# Fitting an antibody to a Fis-like DNA-binding protein

This site on a putative Fis-like DNA-binding protein from Gammaproteobacteria mixes acidic side chains with greasy helical surface. The chemical problem is that covering hydrocarbon is generally favorable, while stripping water from the charges beside it is costly. Every structure and binding effect here is computed, not measured.

The target: MGAPTPTDIAEPFSLRQAVERSMAVYLSDIDEEDENLVANLYDLVMSEIEPPLIQAVLDHNAGNQSRTSTMLGLNRGTLRKKIRQYGLRV

The starting antibody Fv: VH: EVQLQQSGAELVRAGSSVKMSCKASGYNFTKHNMNWVKQRPGQGLEWIGYIDVEDGEAKYNEKFKGKTTLTVDKSSSTAYMQLRSLTSEDSAVYFCARFTRAFGRNALVYWGQGTTLTVSS VL: DIQMTQTTSSLSASLGDRVTISCRASQDIRLKLNWYQQKPDGTVSLLIYYNKFLRSGVPSRFSGSGSGTDYSLTISNLEQEDIATYFCQQGYDDTPTFGGGTKLEIK

This is the structural model for those sequences.
């Protein structure tokens, strides 16, 4: 494989690849002695993912919460709770 | 089982220096930063800094730069903190502490028992 | 540095009470707040990480809440073993800072 040129732009990561890479790093960093401390990992990971996901769709819709809730497939009440919970920009 | 065992209480004269230790066991010492925390009565907990055990480089809270030197001895799995030019304001309990990557960054899950330093005139 | 403020330095309550300890950050720390318990013997332990997640073995009567700059630790059904000093700490950046602590005593 050749060396990249100075003008190369890295190929964008797919969403799947971004999650795979991030999780590989997190899990590889958990030492064997700490494994029994791992709890709530699903909720912890979702708490890192939901803010940028919701924020991106909010930004796409210029803060329109009705449109955002429709695009995300969340009811409006749920979306409002998450916006408050995460302190998102509207 | 992860343990951090700190050296015993110190009574030292103002103006002198002291070096205290934190011996780690139950994990790979070089894979984790070692943090140090000061506790004066009434002021609560104050982060002093950490040392990256693998490369020996330390990061300090600005308040403690010039007062504090952090070092490690990999062969004995021991971290050290030296305080210089001691004053009564340095009288405190000092903890070593380590976070786990299981909780993400900057949460201190393992704590030593603390070393009490008393600085006398 | 991000300043963490616990305005209540000590608190007395009765067994069985619900107690709330407040913590305020000088800027938005985006839920990256941890709570520590220090027992009278000086032992420090992590109770809650990332605002609301209990460390394994911590009783469910402990809970964390808040967002942005304002956070709280709630202890329901207070027990004798809960006599301790409680510290908040921001984990938002790599220079962690602590609140001044809130000492909890049983009447």
């Amino acid at each position: 494989m050749g060396a990249p040129t100075p003008t190369d732009i890295a190929e964008p990561f797919s969403l799947r690849q971004a999650v795979e890479r991030s999780m590989a790093v997190y899990l590889s960093d958990i030492d064997e002695e700490d494994e029994n401390l791992v709890a709530n990992l699903y909720d912890l990971v979702m708490s890192e993912i939901e803010p940028p996901l919701i924020q991106a769709v909010l930004d796409h819709n210029a803060g329109n919460q009705s449109r955002t809730s429709t695009m995300l497939g969340l009811n409006r009440g749920t979306l409002r709770k998450k916006i408050r919970q995460y302190g998102l920009r509207v | 089982e992860v343990q951090l065992q700190q050296s015993g209480a110190e009574l030292v004269r103002a103006g002198s220096s002291v070096k205290m230790s934190c011996k780690a066991s139950g994990y790979n010492f070089t894979k984790h930063n070692m943090n140090w925390v000061k506790q004066r009565p009434g002021q609560g907990l104050e982060w002093i800094g950490y040392i990256d055990v693998e490369d020996g480089e330390a990061k300090y809270n600005e308040k403690f730069k010039g007062k504090t030197t952090l070092t490690v001895d990999k062969s004995s799995s021991t971290a050290y903190m030296q305080l210089r030019s001691l004053t009564s304001e340095d009288s405190a309990v000092y903890f070593c502490a380590r976070f786990t990557r299981a909780f993400g960054r900057n949460a201190l899950v393992y704590w030593g028992q603390g070393t009490t330093l008393t600085v006398s005139s | 540095d991000i300043q963490m403020t616990q305005t209540t330095s000590s608190l007395s309550a009765s067994l069985g009470d619900r107690v709330t300890i407040s913590c305020r950050a000088s800027q938005d720390i985006r839920l990256k707040l941890n709570w520590y318990q220090q027992k009278p013997d000086g032992t420090v332990s992590l109770l809650i990480y990332y605002n609301k997640f209990l460390r394994s073995g911590v009783p469910s009567r402990f809970s964390g809440s808040g967002s942005g700059t304002d956070y709280s630790l709630t202890i329901s059904n207070l027990e004798q073993e809960d006599i301790a000093t409680y510290f908040c700490q921001q984990g938002y950046d790599d220079t962690p800072t602590f609140g001044g602590g809130t000492k909890l005593e049983i009447k």

Antibody residues are marked HC (heavy chain) or LC (light chain), and unmarked residues belong to the target. Numbering is sequential along each chain. Each variant is built on the baseline, the best design so far.

## The light chain around Glu48

LC Tyr49Arg + Tyr50Arg + Leu54Phe versus the starting design in predicted binding: advantage to the starting design. There, LC Tyr49 hydrogen-bonds to the Ala39 backbone, LC Tyr50 lies against Leu44 and bonds to Glu48, and LC Leu54 grazes Asn40. The variant cannot be placed reliably, so its contacts offer no explanation.

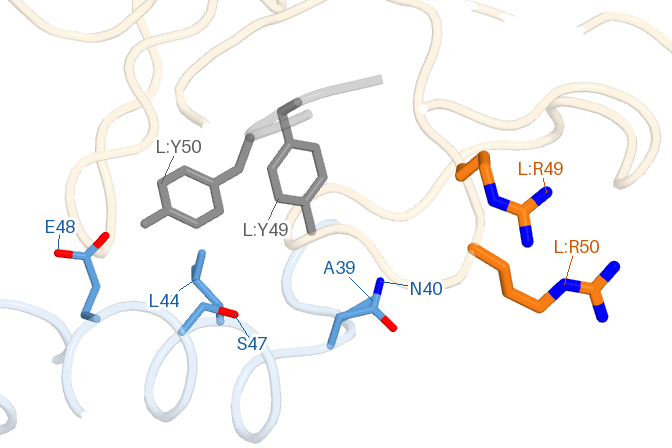
LC Tyr49Arg + Tyr50Arg overlaid on the earlier pose near Ala39, Leu44 and Glu48, with old side chains gray, new ones orange and target residues blue. The close-ups each come from a single predicted structure, whose polar contacts are dashed; the description keeps to bonds found in a majority of the models.

Think of LC Lys32Tyr as an upgrade to predicted binding. Despite its complementary charge, the lysine hardly reaches Glu48, whereas the tyrosine rests against it and forms a hydrogen bond. That closer fit probably helps, though heavy-chain contacts also rearrange. The mutation is kept.

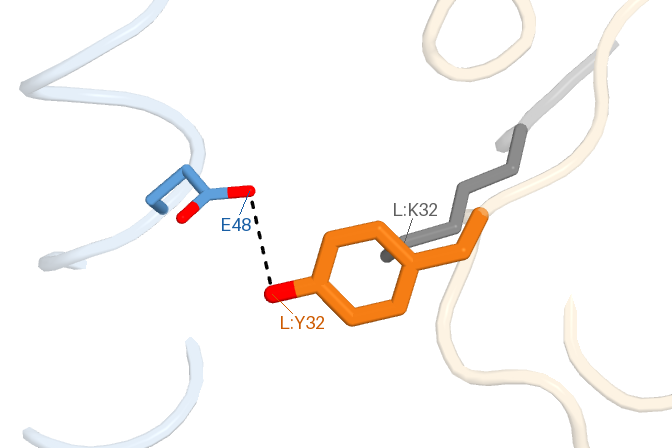
LC Lys32Tyr beside Glu48.

## The helical face and its surroundings

So, HC Thr100Phe + Ala102Leu + Phe103Leu + LC Leu31Trp versus the baseline: the variant is predicted to bind tighter. Glancing contacts fill out, with HC Phe100 meeting Asp34, Leu37 and Val38, HC Leu102 meeting Leu44, and HC Leu103 nestling among Met23, Tyr26, Leu44 and Val45. LC Trp31 retains the Tyr86 contact and bonds to the Gln85 backbone. Burying more hydrophobic surface is a plausible shared cause, and all four carry forward.

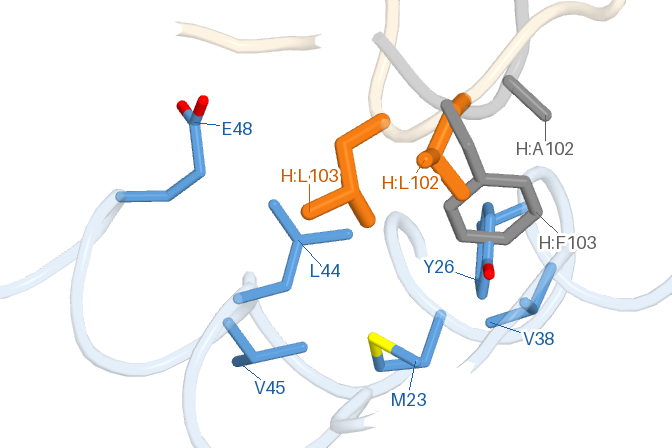
HC Phe103Leu + Ala102Leu near Met23, Tyr26, Leu44 and Val45, with the old binder overlaid on the new pose.

Here's the takeaway for HC Val53Pro: predicted binding holds about steady. Neither side chain makes lasting contact with the target, and the baseline keeps its valine.

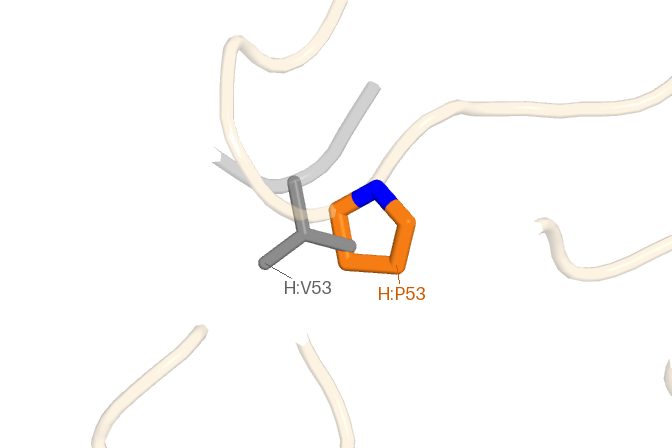
HC Val53Pro, with no target residue close enough to draw.

What HC Phe100Arg + Leu102Ala + Arg105Lys + LC Trp31Arg does, basically, is reduce predicted binding sharply. It replaces the side chains covering Leu37, Val38, Leu44 and Tyr86, along with an arginine paired with Glu48. Lost hydrophobic contact is a reasonable guess, but no dependable pose emerges.

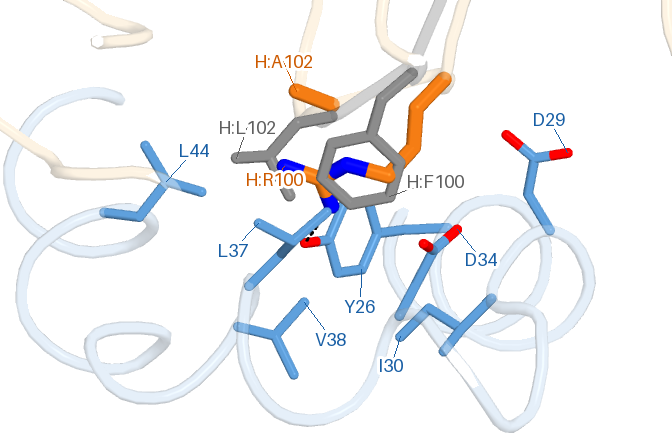
HC Phe100Arg + Leu102Ala near Asp34, Leu37, Val38 and Leu44.

LC Trp31Thr versus the baseline in computed binding: advantage to the baseline. Tryptophan spreads across Gln85 and Tyr86 and donates a backbone hydrogen bond, while the small threonine holds no steady contact. This lone mutation suggests that the indole itself contributes.

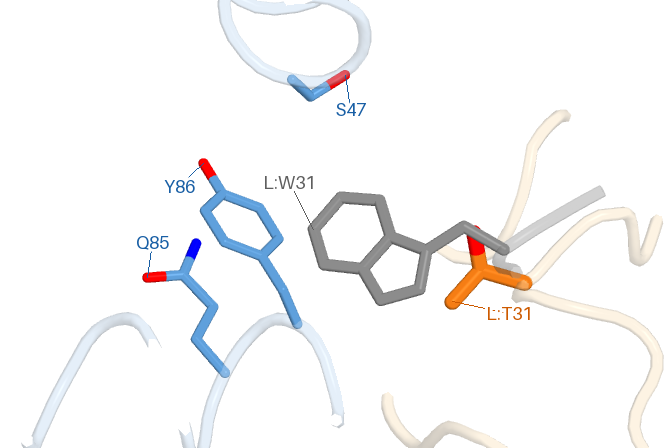
LC Trp31Thr beside Ser47, Gln85 and Tyr86.

Think of HC Phe100Leu + Arg105Thr + Tyr110Ile + LC Arg55Pro as a large downgrade to modelled binding. HC Leu100 trades Leu37 and Val38 for Asp29 and Ile30. HC Thr105 loses the Glu48 salt bridge and HC Ile110 the Asp34 hydrogen bond, although LC Pro55 still touches Leu37. Any of these losses could matter, and the baseline stands.

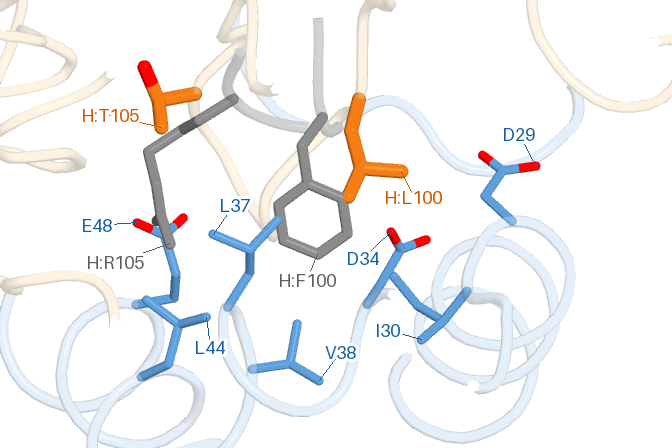
HC Phe100Leu + Arg105Thr near Ile30, Leu37, Val38 and Glu48.

## The acidic stretch and neighboring helices

So, HC His32Lys + Leu103Phe + Ala107Ile versus the baseline: the variant is expected to bind tighter. Where histidine hydrogen-bonds to Asp31, HC Lys32 forms salt bridges with Asp31 and Asp34 and bonds to the Asp29 backbone. HC Phe103 exchanges Met23 for Glu48, which HC Arg105 releases, and HC 107 stays out of contact. Charge pairing is an appealing explanation, but it is not isolated. All three are kept.

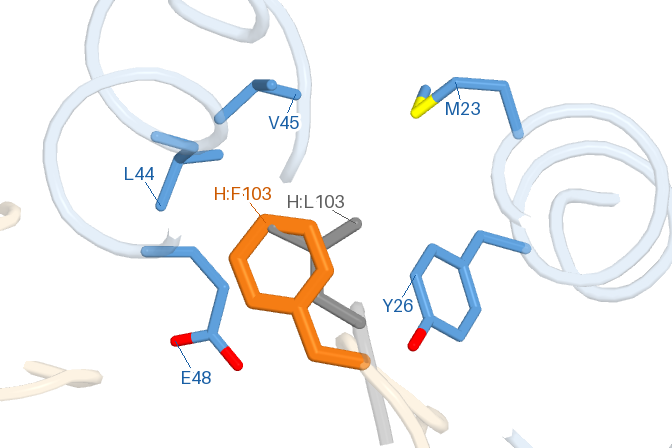
HC Leu103Phe among Met23, Tyr26, Leu44, Val45 and Glu48.

Here's the takeaway for HC Arg98Lys + Phe103Arg + Val109Ile + LC Arg30Ser: predicted binding deteriorates. HC Arg103 bonds to Ser22 but abandons Leu44, Val45 and Glu48, perhaps because a charge suits that largely greasy patch poorly. HC Lys98 swaps Glu33 for Asp31, HC Ile109 stays on Leu37, and LC Ser30 removes a positive charge near Arg89. None is kept.

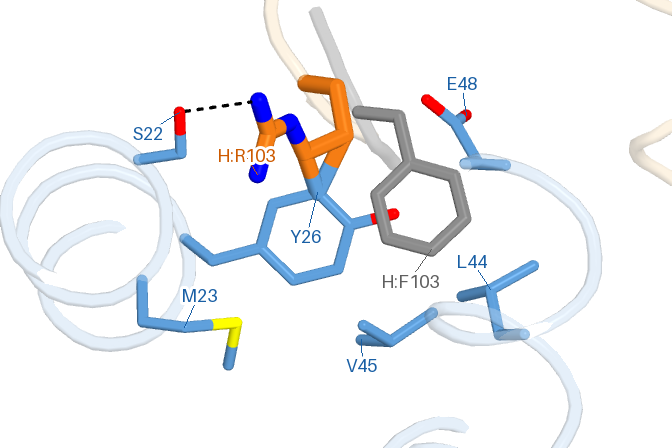
HC Phe103Arg near Ser22, Tyr26, Leu44 and Val45.

What HC Lys32His + Phe100Arg + Leu102Ala + LC Trp31Leu does is greatly reduce computed binding. HC Arg100 gains a salt bridge to Asp34 but leaves Val38. HC His32 lacks the lysine's salt bridges, HC Ala102 only skims Leu44, and LC Leu31 lets go of Gln85. The new ion pair apparently cannot offset these losses.

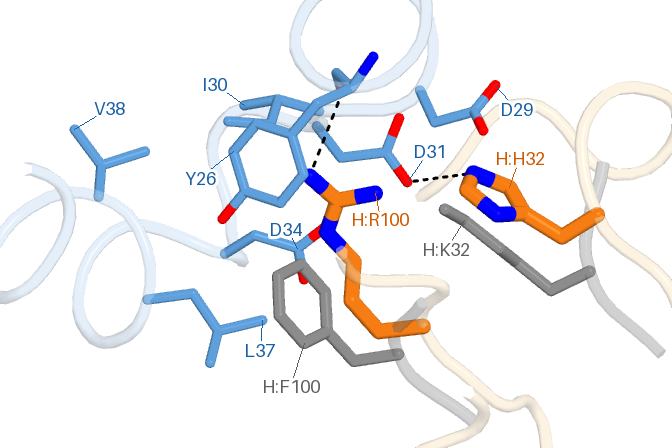
HC Phe100Arg + Lys32His near Asp29, Asp31, Asp34 and Leu37.

## Both chains around Leu44

LC Tyr50Trp + Phe53Asn versus the baseline in predicted binding: a wide advantage to the baseline. LC Trp50 keeps Leu44 but loses the hydrogen bonds to Glu48 and the Ser47 backbone. LC Asn53 offers a bond to Asn40 in place of a ring spanning Asn40, Asp43, Leu44 and Ser47. The antibody shifts, suggesting that the original rings help seat it.

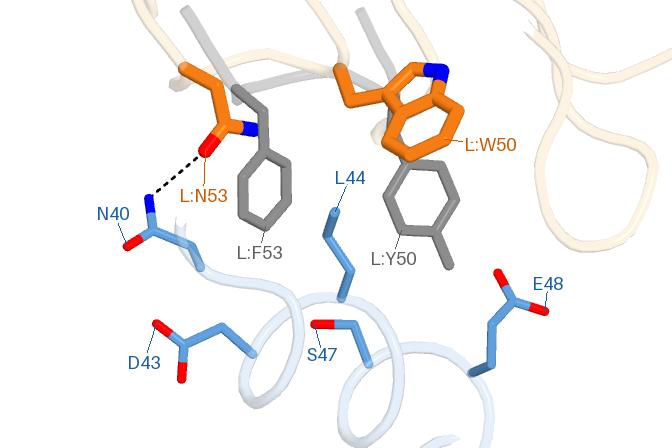
LC Tyr50Trp + Phe53Asn along Asn40, Asp43, Leu44, Ser47 and Glu48.

Think of HC Arg101Tyr + Phe103Arg + Tyr110Asn + LC Tyr50Asn as a steep downgrade to predicted binding. It alters a contact with Asp29 and removes aromatic partners of Asp34, Leu44, Val45 and Glu48. The resulting placement is too uncertain to show what the replacements do.

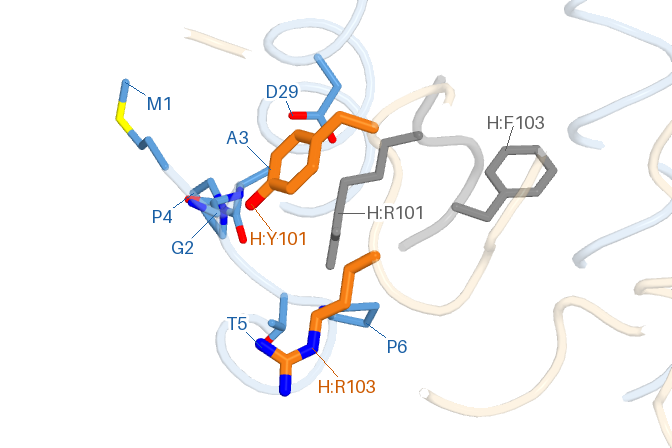
HC Phe103Arg + Arg101Tyr overlaid on the earlier pose, with Met1 through Pro6 and Asp29 drawn.

So, HC Phe103Leu + LC Arg30Glu versus the baseline: the variant is modelled to bind tighter, and both mutations are kept. HC Leu103 regains Met23 in place of Glu48. LC Glu30 makes no lasting contact, but may relieve repulsion between the former arginine and Arg89. Swaps in both directions at HC 103 accompany gains, so neither leucine nor phenylalanine is established as superior.

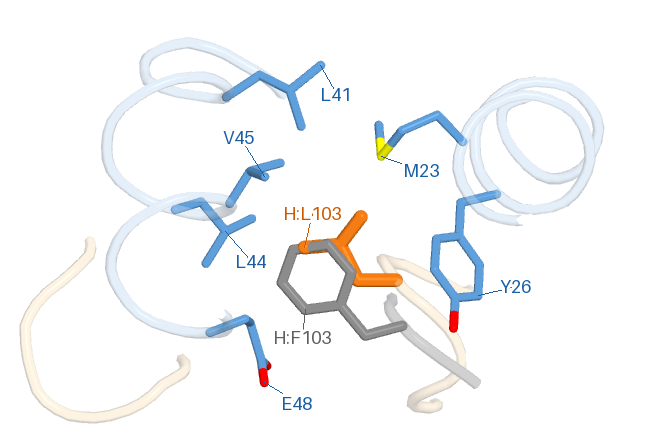
HC Phe103Leu among Met23, Tyr26, Leu41, Leu44 and Val45.

Here's the takeaway for HC Leu103Asn + LC Tyr32Asp + Phe53Asn: expected binding deteriorates badly. HC Asn103 retains only Tyr26, LC Asn53 retains only Leu44, and the antibody moves. LC Asp32 loses Glu48, which may repel it. Small polar groups seem poor substitutes on this surface.

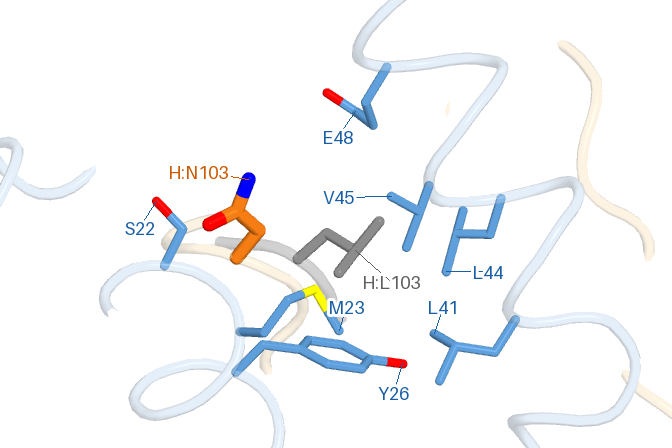
HC Leu103Asn near Met23, Tyr26, Leu44 and Val45.

## The edges at Asp34 and Gln85

What HC Tyr110Trp + LC Trp31Val + Ser56Gly does, basically, is cut predicted binding severely. HC Trp110 touches Asp34 and Leu37 without tyrosine's hydrogen bonds, LC Val31 merely brushes Gln85, and LC Gly56 loses a bond to the Asn36 backbone. LC Tyr50 also sheds contacts, so the cost may be spread widely.

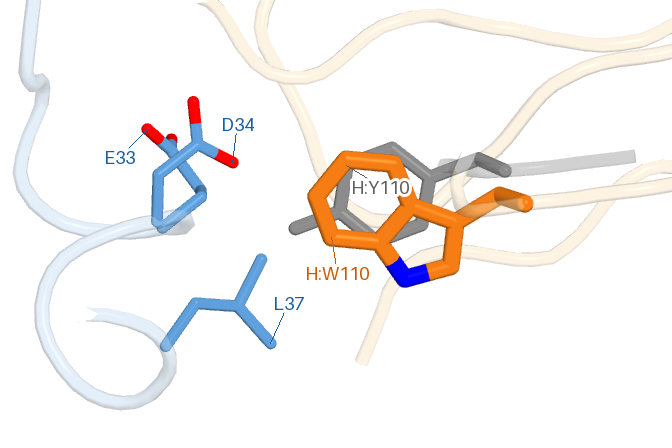
HC Tyr110Trp beside Glu33, Asp34 and Leu37.

## What this target wants

The best design, predicted to bind far better than the start, carries HC His32Lys + Thr100Phe + Ala102Leu + Phe103Leu + Ala107Ile and LC Arg30Glu + Leu31Trp + Lys32Tyr.

Its sequence: VH: EVQLQQSGAELVRAGSSVKMSCKASGYNFTKKNMNWVKQRPGQGLEWIGYIDVEDGEAKYNEKFKGKTTLTVDKSSSTAYMQLRSLTSEDSAVYFCARFFRLLGRNILVYWGQGTTLTVSS VL: DIQMTQTTSSLSASLGDRVTISCRASQDIEWYLNWYQQKPDGTVSLLIYYNKFLRSGVPSRFSGSGSGTDYSLTISNLEQEDIATYFCQQGYDDTPTFGGGTKLEIK

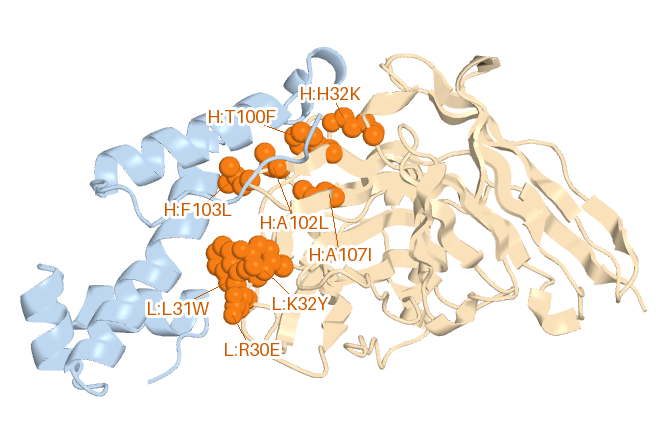
The final complex, with the target pale blue, the antibody pale orange and side chains that differ from the start as orange spheres.

The predictions favor hydrophobic cover for the helices: phenylalanine at HC 100 over Leu37 and Val38, leucine at HC 102 on Leu44, and leucine or phenylalanine at HC 103 by Tyr26 and Val45. Positive side chains at HC 31, 32, 98 and 101 suit the acids from Asp29 to Asp34. Mixed surfaces favor aromatics, often with a hydrogen bond: LC Trp31 at Gln85 and Tyr86, LC Tyr32 and LC Tyr50 at Glu48, LC Phe53 along Leu44, and HC Tyr110 at Asp34.

Among these preferences, only LC Tyr32 and LC Trp31 have support from single mutations. With that caution, the predictions argue against shrinking these rings, putting charged or small polar groups at HC 100 or 103, and placing like charges face to face.